Client: The target is a helix-destabilizing protein, with this sequence: MAIMRSEIKSGGGGDWLGIKTGKIVNITDDSSKWSWADVYLNVEFEVEGSQYPRVMKIAGSFDREADGRIKDCTLLKRITFFLDALGEQGGVNQDGKWETEDGQPISNICDHLNKYCGVNLTIFIFKELSKNGQAYTRVHNKVLPVSAGSEKELESYIEFLRSKGFLKEAPEDMSKPANNVVMNGTDSENFDASGISVENL

The starting design is an 81-residue minibinder: MSEESRRRRRRYRIRLLRASVISLISRYRKKKKELEAAEASGSSSEVIEELEDYLDNLYDELKEQLFELSQLEKEDKRDQQ

Backbone model:
Amino acid sequence: MAIMRSEIKSGGGGDWLGIKTGKIVNITDDSSKWSWADVYLNVEFEVEGSQYPRVMKIAGSFDREADGRIKDCTLLKRITFFLDALGEQGGVNQDGKWETEDGQPISNICDHLNKYCGVNLTIFIFKELSKNGQAYTRVHNKVLPVSAGSEKELESYIEFLRSKGFLKEAPEDMSKPANNVVMNGTDSENFDASGISVENL
Amino acid sequence: MSEESRRRRRRYRIRLLRASVISLISRYRKKKKELEAAEASGSSSEVIEELEDYLDNLYDELKEQLFELSQLEKEDKRDQQ
Repeated sequence: MAIMRSEIKSGGGGDWLGIKTGKIVNITDDSSKWSWADVYLNVEFEVEGSQYPRVMKIAGSFDREADGRIKDCTLLKRITFFLDALGEQGGVNQDGKWETEDGQPISNICDHLNKYCGVNLTIFIFKELSKNGQAYTRVHNKVLPVSAGSEKELESYIEFLRSKGFLKEAPEDMSKPANNVVMNGTDSENFDASGISVENL
Repeated sequence: MSEESRRRRRRYRIRLLRASVISLISRYRKKKKELEAAEASGSSSEVIEELEDYLDNLYDELKEQLFELSQLEKEDKRDQQ
């Protein structure tokens, strides 16, 4: 007497979304394509349950002092997150040029960083809702090593973004609009970060 | 480092982040108007894509700075209790 089993598995769509472990499989440089960007790296992750690599963009322009030296800025922070998660000791110097820890120039940053292919990181994958109502898959720039506490740290950051509507996340059923926050930019010195509205951007 | 020195450095960073957030909002609005003008004038898809990608980056910068500012303000309020 044969016992019947269904060969149809429940849908697996979206199993690769959320806080996941991603393995680096390739890093490419698009800075020549985008004239506004000082750095534009694409980090491709292999993620269990995903047919395609998931891509994190590390992109931006450096903020600079009057003498041209870079200063603390969002791009530097994004670079720092990635390099620290890898344990990479090199980085960008005060001119925004790539160097090893010993101060040797790195002529091809992708050749240098691709030695980290095979490294696993704690990443957040989500579907970003475009203004056309289409959903695109993104990997968020906040990445962490695979270690105790990493998932909780990343979860806290993502929940903050959701609570403020900063994450343009497509709803799970795709039929409901994502919550968007209107920006009310003023020159007021009395704003609280929790009171800032980003609606109507 | 003393507690007072740590609190003073945190409050200084809060002021810097607030100024930076205000600047980012201004830059975003200005670039958004550039995008709207480019769309109205029928600029090429390449021009539109570059403006949109830059705006997405500015918005991501804004979100990151607002998150850090919120965390620092939360820590500062907790230390006052």

Where do they meet?

Consultant: The binder's second helix runs from target W34 and W36, past target T74, K77 and R78, to an aromatic patch of target Y157, F160 and F166. Its first helix meets the target's C-terminal stretch. All structures and binding effects here are computed predictions, presumably sensible guesses, and none is measured.

Client: Binder Y54 rests against target W36. What does Y54M do?

Consultant: Predicted binding is about the same, so the starting design stays. Methionine also lies against target W36, suggesting that this contact does not require an aromatic ring.

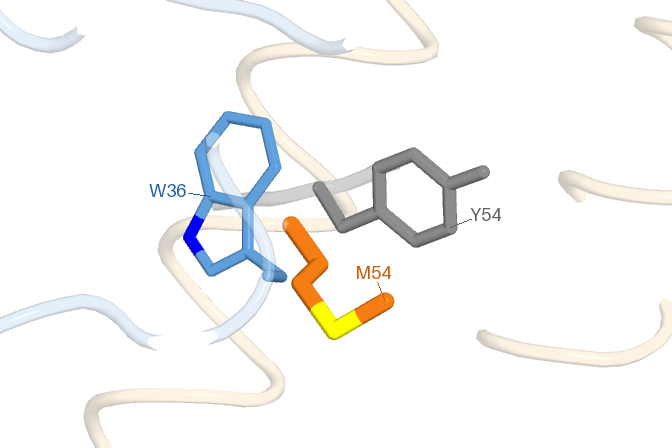
Y54M beside target W36, with the old side chain gray, the new one orange and target residues blue. Here and below, any dashes link polar atoms that lie close in one sampled model; the text goes by what most predictions agree on, which may be fewer bonds.

Client: What about R29S, E61Q and E64I? Binder R29 grazes target M183, N184 and T186, E61 touches target T74, and E64 forms a salt bridge with target R78.

Consultant: This design is predicted to bind far worse. It has no reliable placement on the target, so its contacts are unknown. Isoleucine cannot form the salt bridge, but any of the three substitutions could contribute.

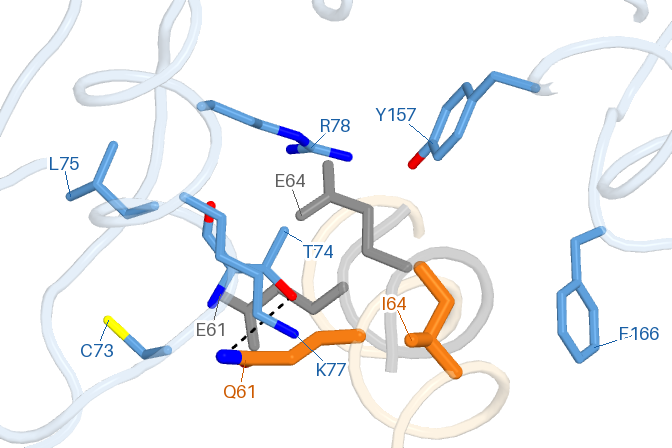
E61Q and E64I, with target residues including T74, K77 and R78.

Client: And E49D, D56E and E64M? Binder E49 brushes target W34, D56 has no steady partner, and E64 pairs with target R78.

Consultant: The predicted effect is strongly negative, again without a dependable bound structure. Both this design and the previous one remove E64, which casts suspicion on losing that charge without isolating it.

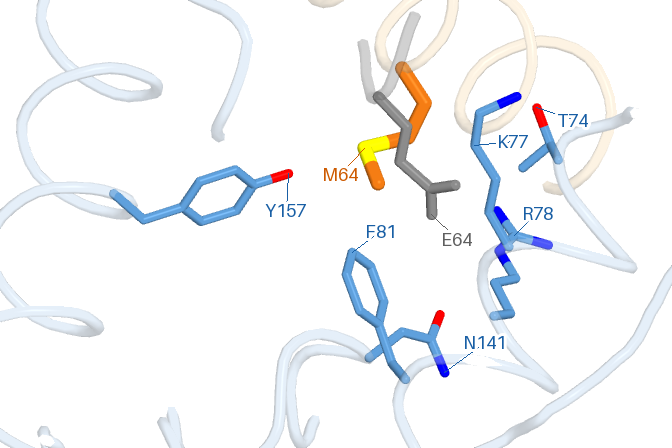
E64M, with target residues including R78 and N141.

Client: Suppose Y54H comes with F67Y. Binder Y54 contacts target W36, and F67 lies against target Y157 and F160.

Consultant: Predicted binding is essentially unchanged, and the pair is not kept. Both new rings retain the old partners, though opposing effects could be hidden in the combination.

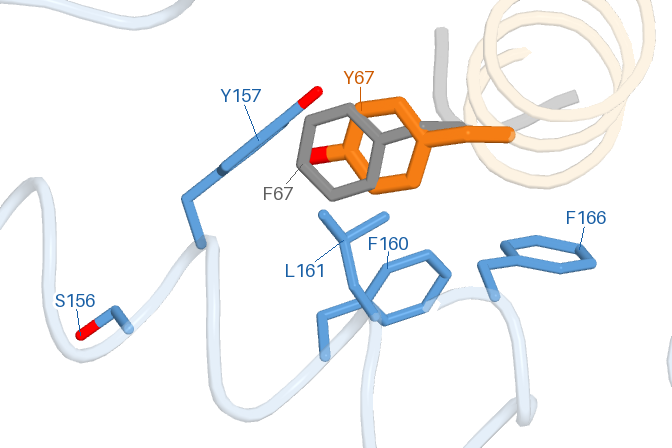
F67Y, with target residues including Y157 and F160.

Client: How about Y28H, R29N and K63A? Binder Y28 touches target L201, and R29 skims target M183, N184 and T186. Binder K63 rests on target F166 and hydrogen-bonds to its backbone.

Consultant: This is predicted to bind better and becomes the best design so far. The binder shifts: H28 meets target M183, N29 hydrogen-bonds to the backbone of target G185, and A63 still touches target F166. Binder E50 and D53 gain hydrogen bonds to the target's S35 backbone and W36, respectively. Smaller side chains may let the helices settle better, but no single substitution can take the credit.

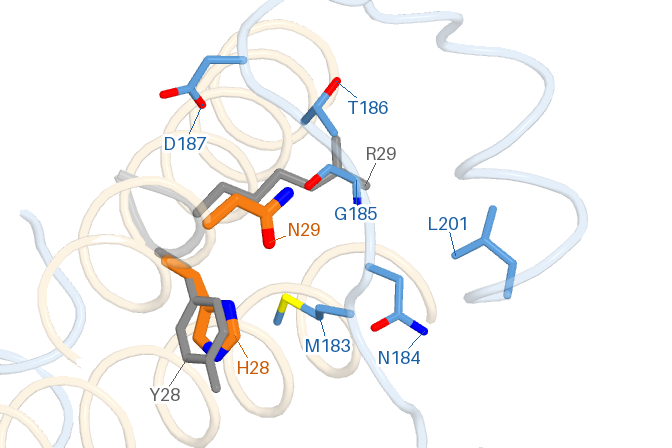
R29N and Y28H, with target residues including M183, G185 and L201.

Client: On that new background, what does E50K do? Binder E50 lies against target W34 and W36 and hydrogen-bonds to target S35, including its backbone.

Consultant: It is predicted to bind much worse. Of those partners, K50 keeps only target W36, and the binder moves. Glutamate accepts hydrogen bonds that lysine cannot, so the substitution probably releases an anchor on this target loop.

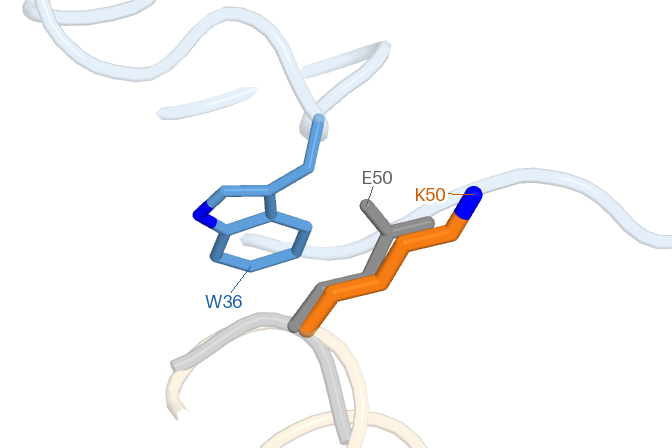
E50K beside target W36, with the old binder laid onto the new pose.

Client: What happens with E64Y, L66I and E68R? Binder E64 pairs with target R78 and hydrogen-bonds to target N141, L66 touches target F166, and E68 pairs with target K77.

Consultant: There is a large negative effect on predicted binding, and no trustworthy arrangement emerges. Removing two acids and adding arginine opposite positive target residues is a plausible cause, though L66I may contribute.

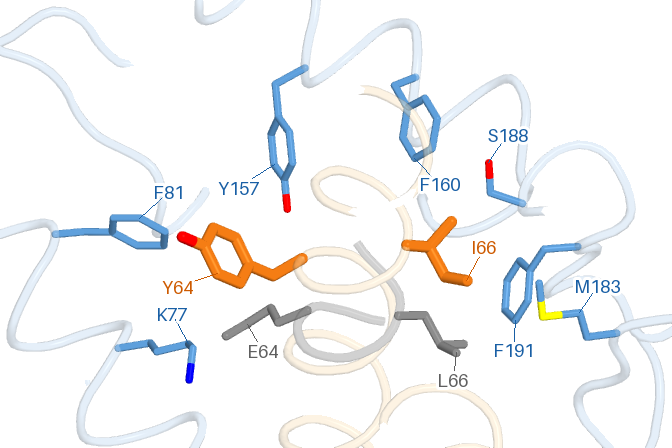
L66I and E64Y, with target residues including K77, Y157 and F160.

Client: And K30Y with L66Q? Binder K30 has no consistent target contact, while L66 leans on target F166.

Consultant: The pair is predicted to bind worse. Y30 finds no stable partner, and Q66 still touches target F166. A polar amide probably suits that ring less than leucine does, although the two substitutions are not separated.

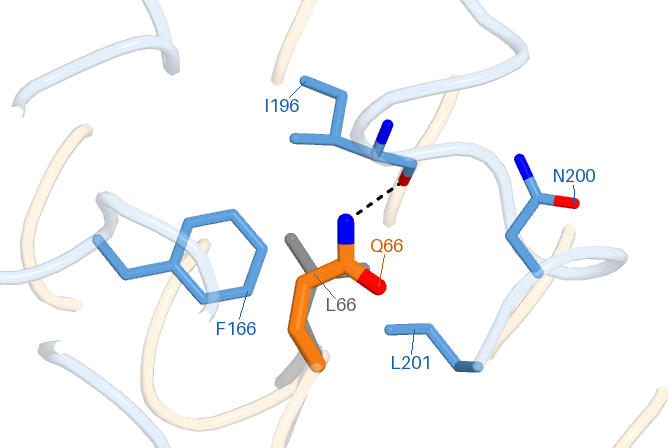
L66Q, with target residues including F166 and I196.

Client: Consider Y59V and E61A. Binder Y59 lies against target F166, K168 and V181 and hydrogen-bonds to the backbones of target G165 and V181. Binder E61 touches target T74.

Consultant: Predicted binding is far worse. V59 touches target V182 instead, A61 stays on target T74, and the shifted binder loses E50's hydrogen bonds to target S35. Valine lacks tyrosine's reach and hydroxyl, which may explain part of the loss.

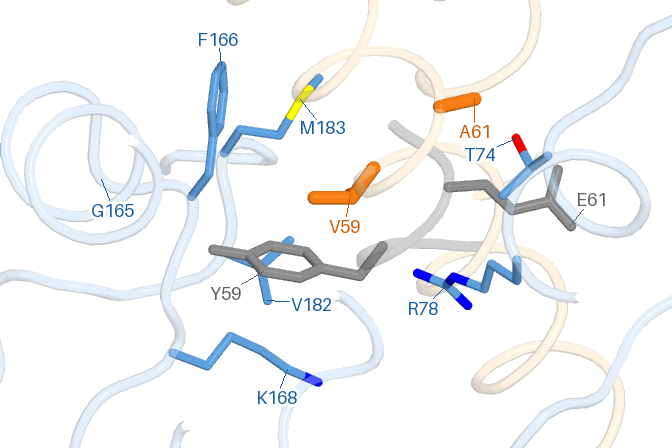
Y59V and E61A, with target residues including T74, G165, F166 and V182.

Client: What of I22W and N29D? Binder I22 only grazes target I196, while N29 touches target G185 and hydrogen-bonds to its backbone.

Consultant: Together they have a strongly negative predicted effect. Neither new residue holds a target contact, and the binder moves, losing hydrogen bonds at the target's tryptophan loop. Either the bulk of W22 or the loss of asparagine's amide could be responsible.

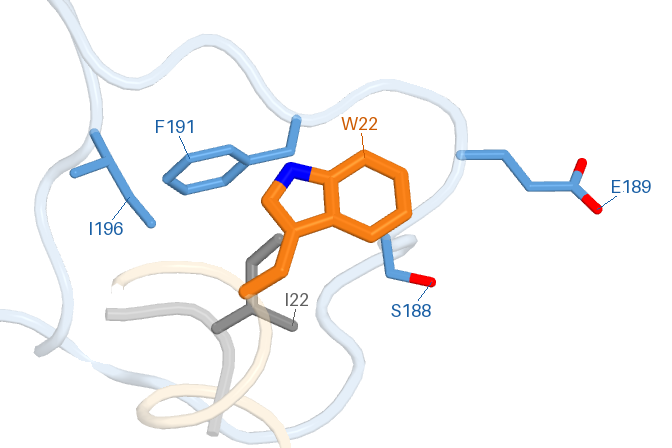
I22W, with target residues including F191 and I196.

Client: How do E52L, D56N and E61R fare? Binder E52 and D56 form salt bridges with target K131 and K168, respectively, and E61 sits against target T74.

Consultant: The design is predicted to bind far worse, and its position on the target is uncertain. Losing three acids while adding a positive charge probably spoils the match to this basic surface.

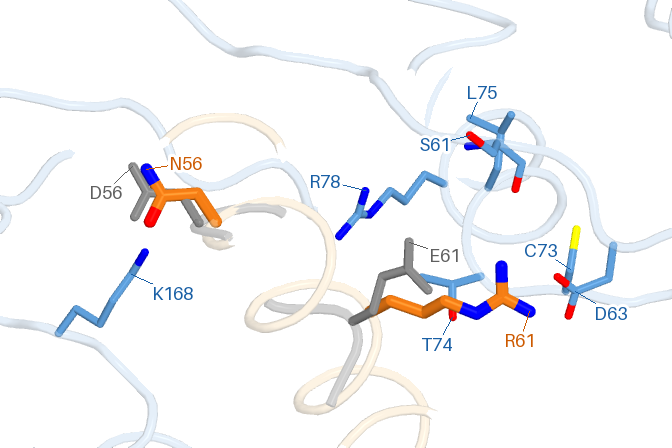
E61R and D56N laid onto the earlier design's pose, with target residues including T74, R78 and K168.

Client: What does F67Y do alone? Binder F67 rests against target Y157 and F160.

Consultant: The predicted effect is positive, making this the best design so far. Tyrosine keeps both aromatic partners, so the contacts do not explain the gain. The earlier neutral result included Y54H and lacked Y28H, R29N and K63A, so context may matter.

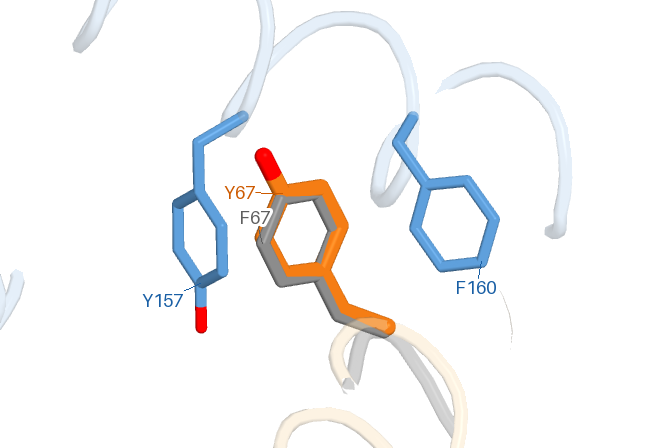
F67Y beside target Y157 and F160.

Client: From there, what about E61Q, E68R and L69I? Binder E61 touches target T74, E68 pairs with target K77, and L69 has no regular partner.

Consultant: This combination is predicted to bind much worse. Q61 hardly reaches target T74, neither R68 nor I69 holds a contact, and the displaced binder loses E50's hydrogen bonds to target S35. Repulsion between binder R68 and target K77 is one possible cause.

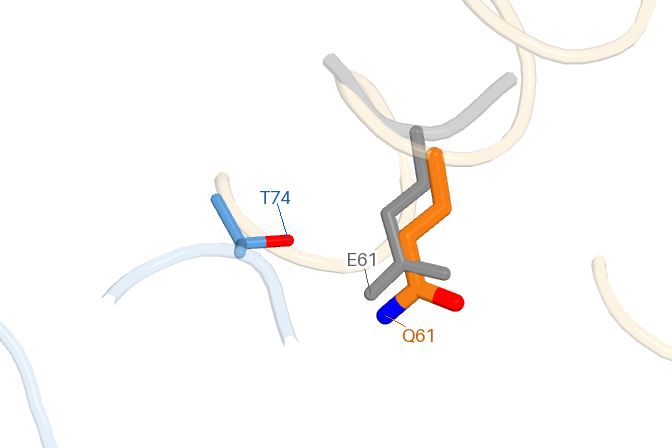
E61Q beside target T74, with the old binder laid onto the new pose.

Client: And Y67V, replacing the binder ring that meets target Y157 and F160?

Consultant: The predicted effect is large and negative. Valine touches both residues and target L161, while binder E64 loses its hydrogen bond to target N141. A small branched side chain probably covers this patch less well than phenylalanine or tyrosine, even with similar neighbors.

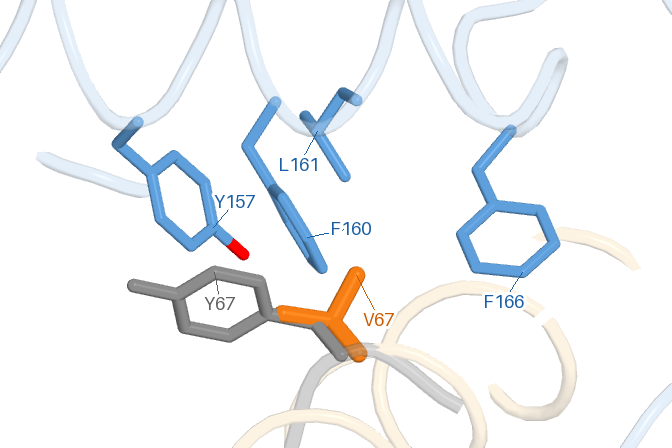
Y67V, with target Y157, F160, L161 and F166.

Client: What follows from R27F and E50R? Binder R27 brushes target D63, while E50 lies against target W34 and W36 and hydrogen-bonds to target S35 and the loop's backbone.

Consultant: Binding is predicted to be far worse. F27 has no stable contact, R50 retains only target W36, and as the binder shifts, its D53 loses hydrogen bonds to target W36 and Y40. The resemblance to E50K suggests that positive side chains suit position 50 poorly.

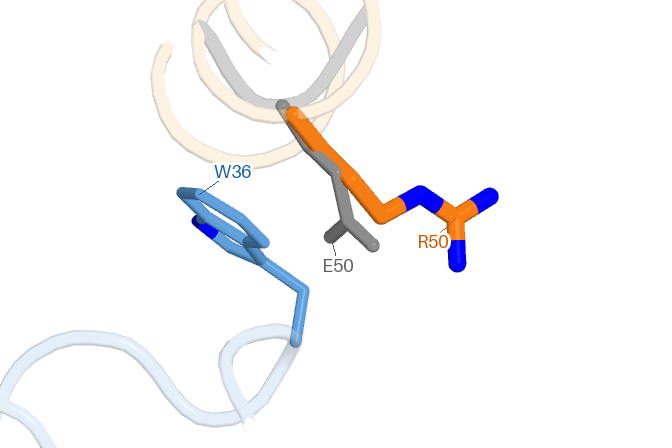
E50R beside target W36, with the old binder laid onto the new pose.

Client: Take E61R, L66A and E73L. Binder E61 contacts target T74, L66 contacts target F166, and E73 has no lasting partner.

Consultant: These are predicted to make binding much worse, leaving no credible bound arrangement. Arginine near target R78 may be repelled, and alanine offers target F166 less nonpolar surface, but the effects cannot be disentangled.

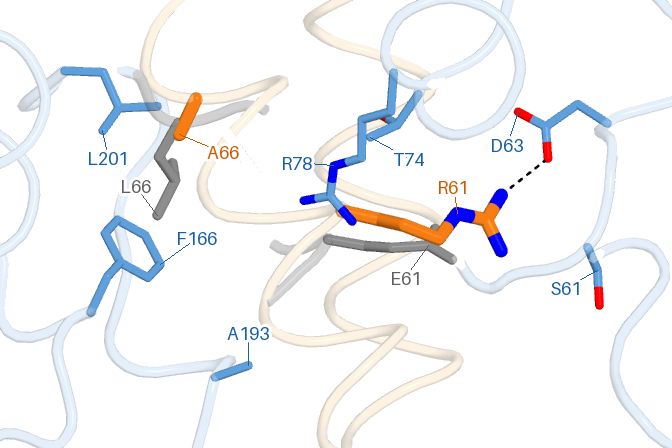
L66A and E61R, with target residues including T74, R78 and F166.

Client: What about E52D, E68Q and L69F? Binder E52 and E68 form salt bridges with target K131 and K77, respectively, while L69 lacks a steady contact.

Consultant: The effect on predicted binding is strongly negative. D52 and Q68 only graze those lysines, and F69 finds no partner. Shortening one acid and neutralizing the other removes both salt bridges, which likely accounts for the decline.

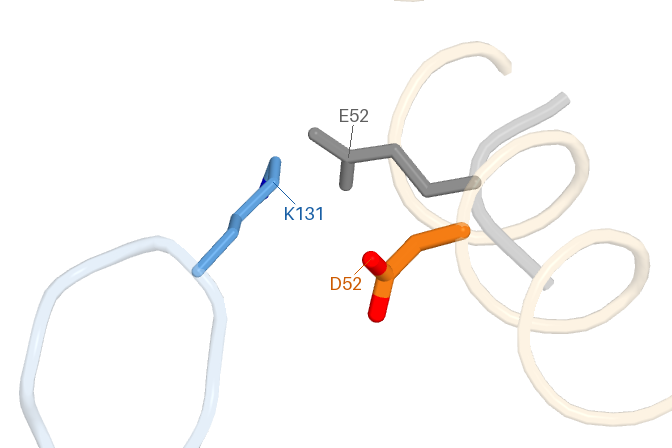
E52D beside target K131.

Client: And L55V with D60E? Binder L55 makes no consistent target contact, and D60 forms a salt bridge with target R138.

Consultant: This design is predicted to bind better, and both substitutions are kept. E60 preserves the salt bridge despite lying near the negative target E128, and V55 still has no steady partner. The binder shifts, bringing its L62 against target F166. That added packing may help, though neither substitution is isolated.

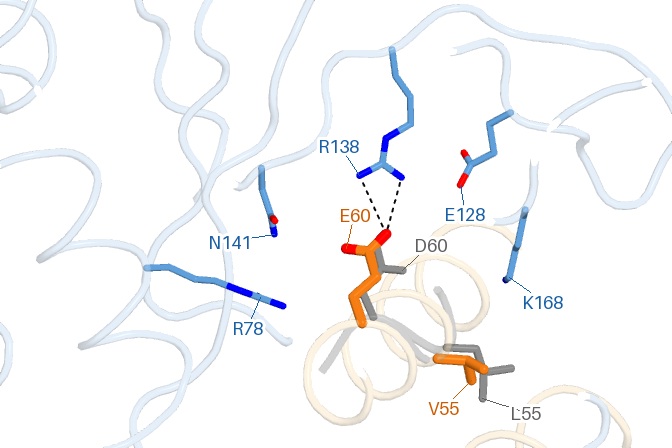
D60E and L55V, with target residues including E128 and R138.

Client: Which design is best overall?

Consultant: That one, carrying Y28H, R29N, L55V, D60E, K63A and F67Y. It is predicted to bind far better than the start, with a confidently modelled interface. Its sequence is: MSEESRRRRRRYRIRLLRASVISLISRHNKKKKELEAAEASGSSSEVIEELEDYVDNLYEELAEQLYELSQLEKEDKRDQQ

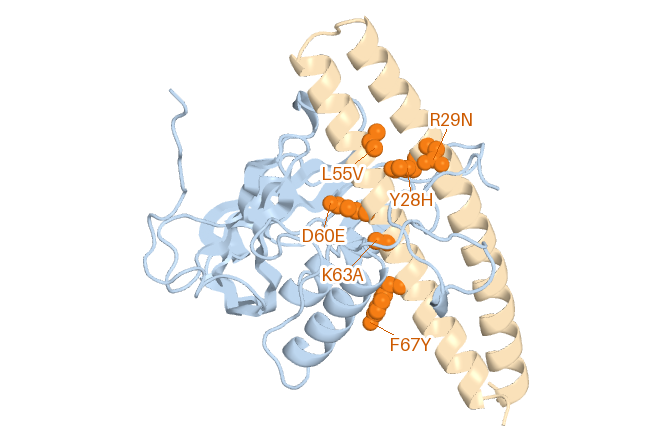
The final complex, with the target pale blue, the binder pale orange and side chains that differ from the start as orange spheres.

Client: So what does this target want from a binder?

Consultant: The predictions favor an acidic helix with well-placed aromatic and nonpolar side chains. Single substitutions give the clearest support for binder E50, which hydrogen-bonds to the target's W34–W36 loop, and for an aromatic ring at binder position 67, preferably tyrosine, against target Y157 and F160.

Combined substitutions suggest keeping binder E52, D56, E64 and E68 opposite target K131, K168, R78 and K77, respectively, with E60 near target R138 and E61 on target T74. They also favor binder Y59 and L66 around target F166, where alanine suffices at position 63. Binder position 54 appears more tolerant.

The predictions argue against positive charge at binder position 50, against stripping acids from the face that meets the target's lysines and arginines, and against shrinking the rings at binder positions 59 and 67 to valine or making position 66 polar.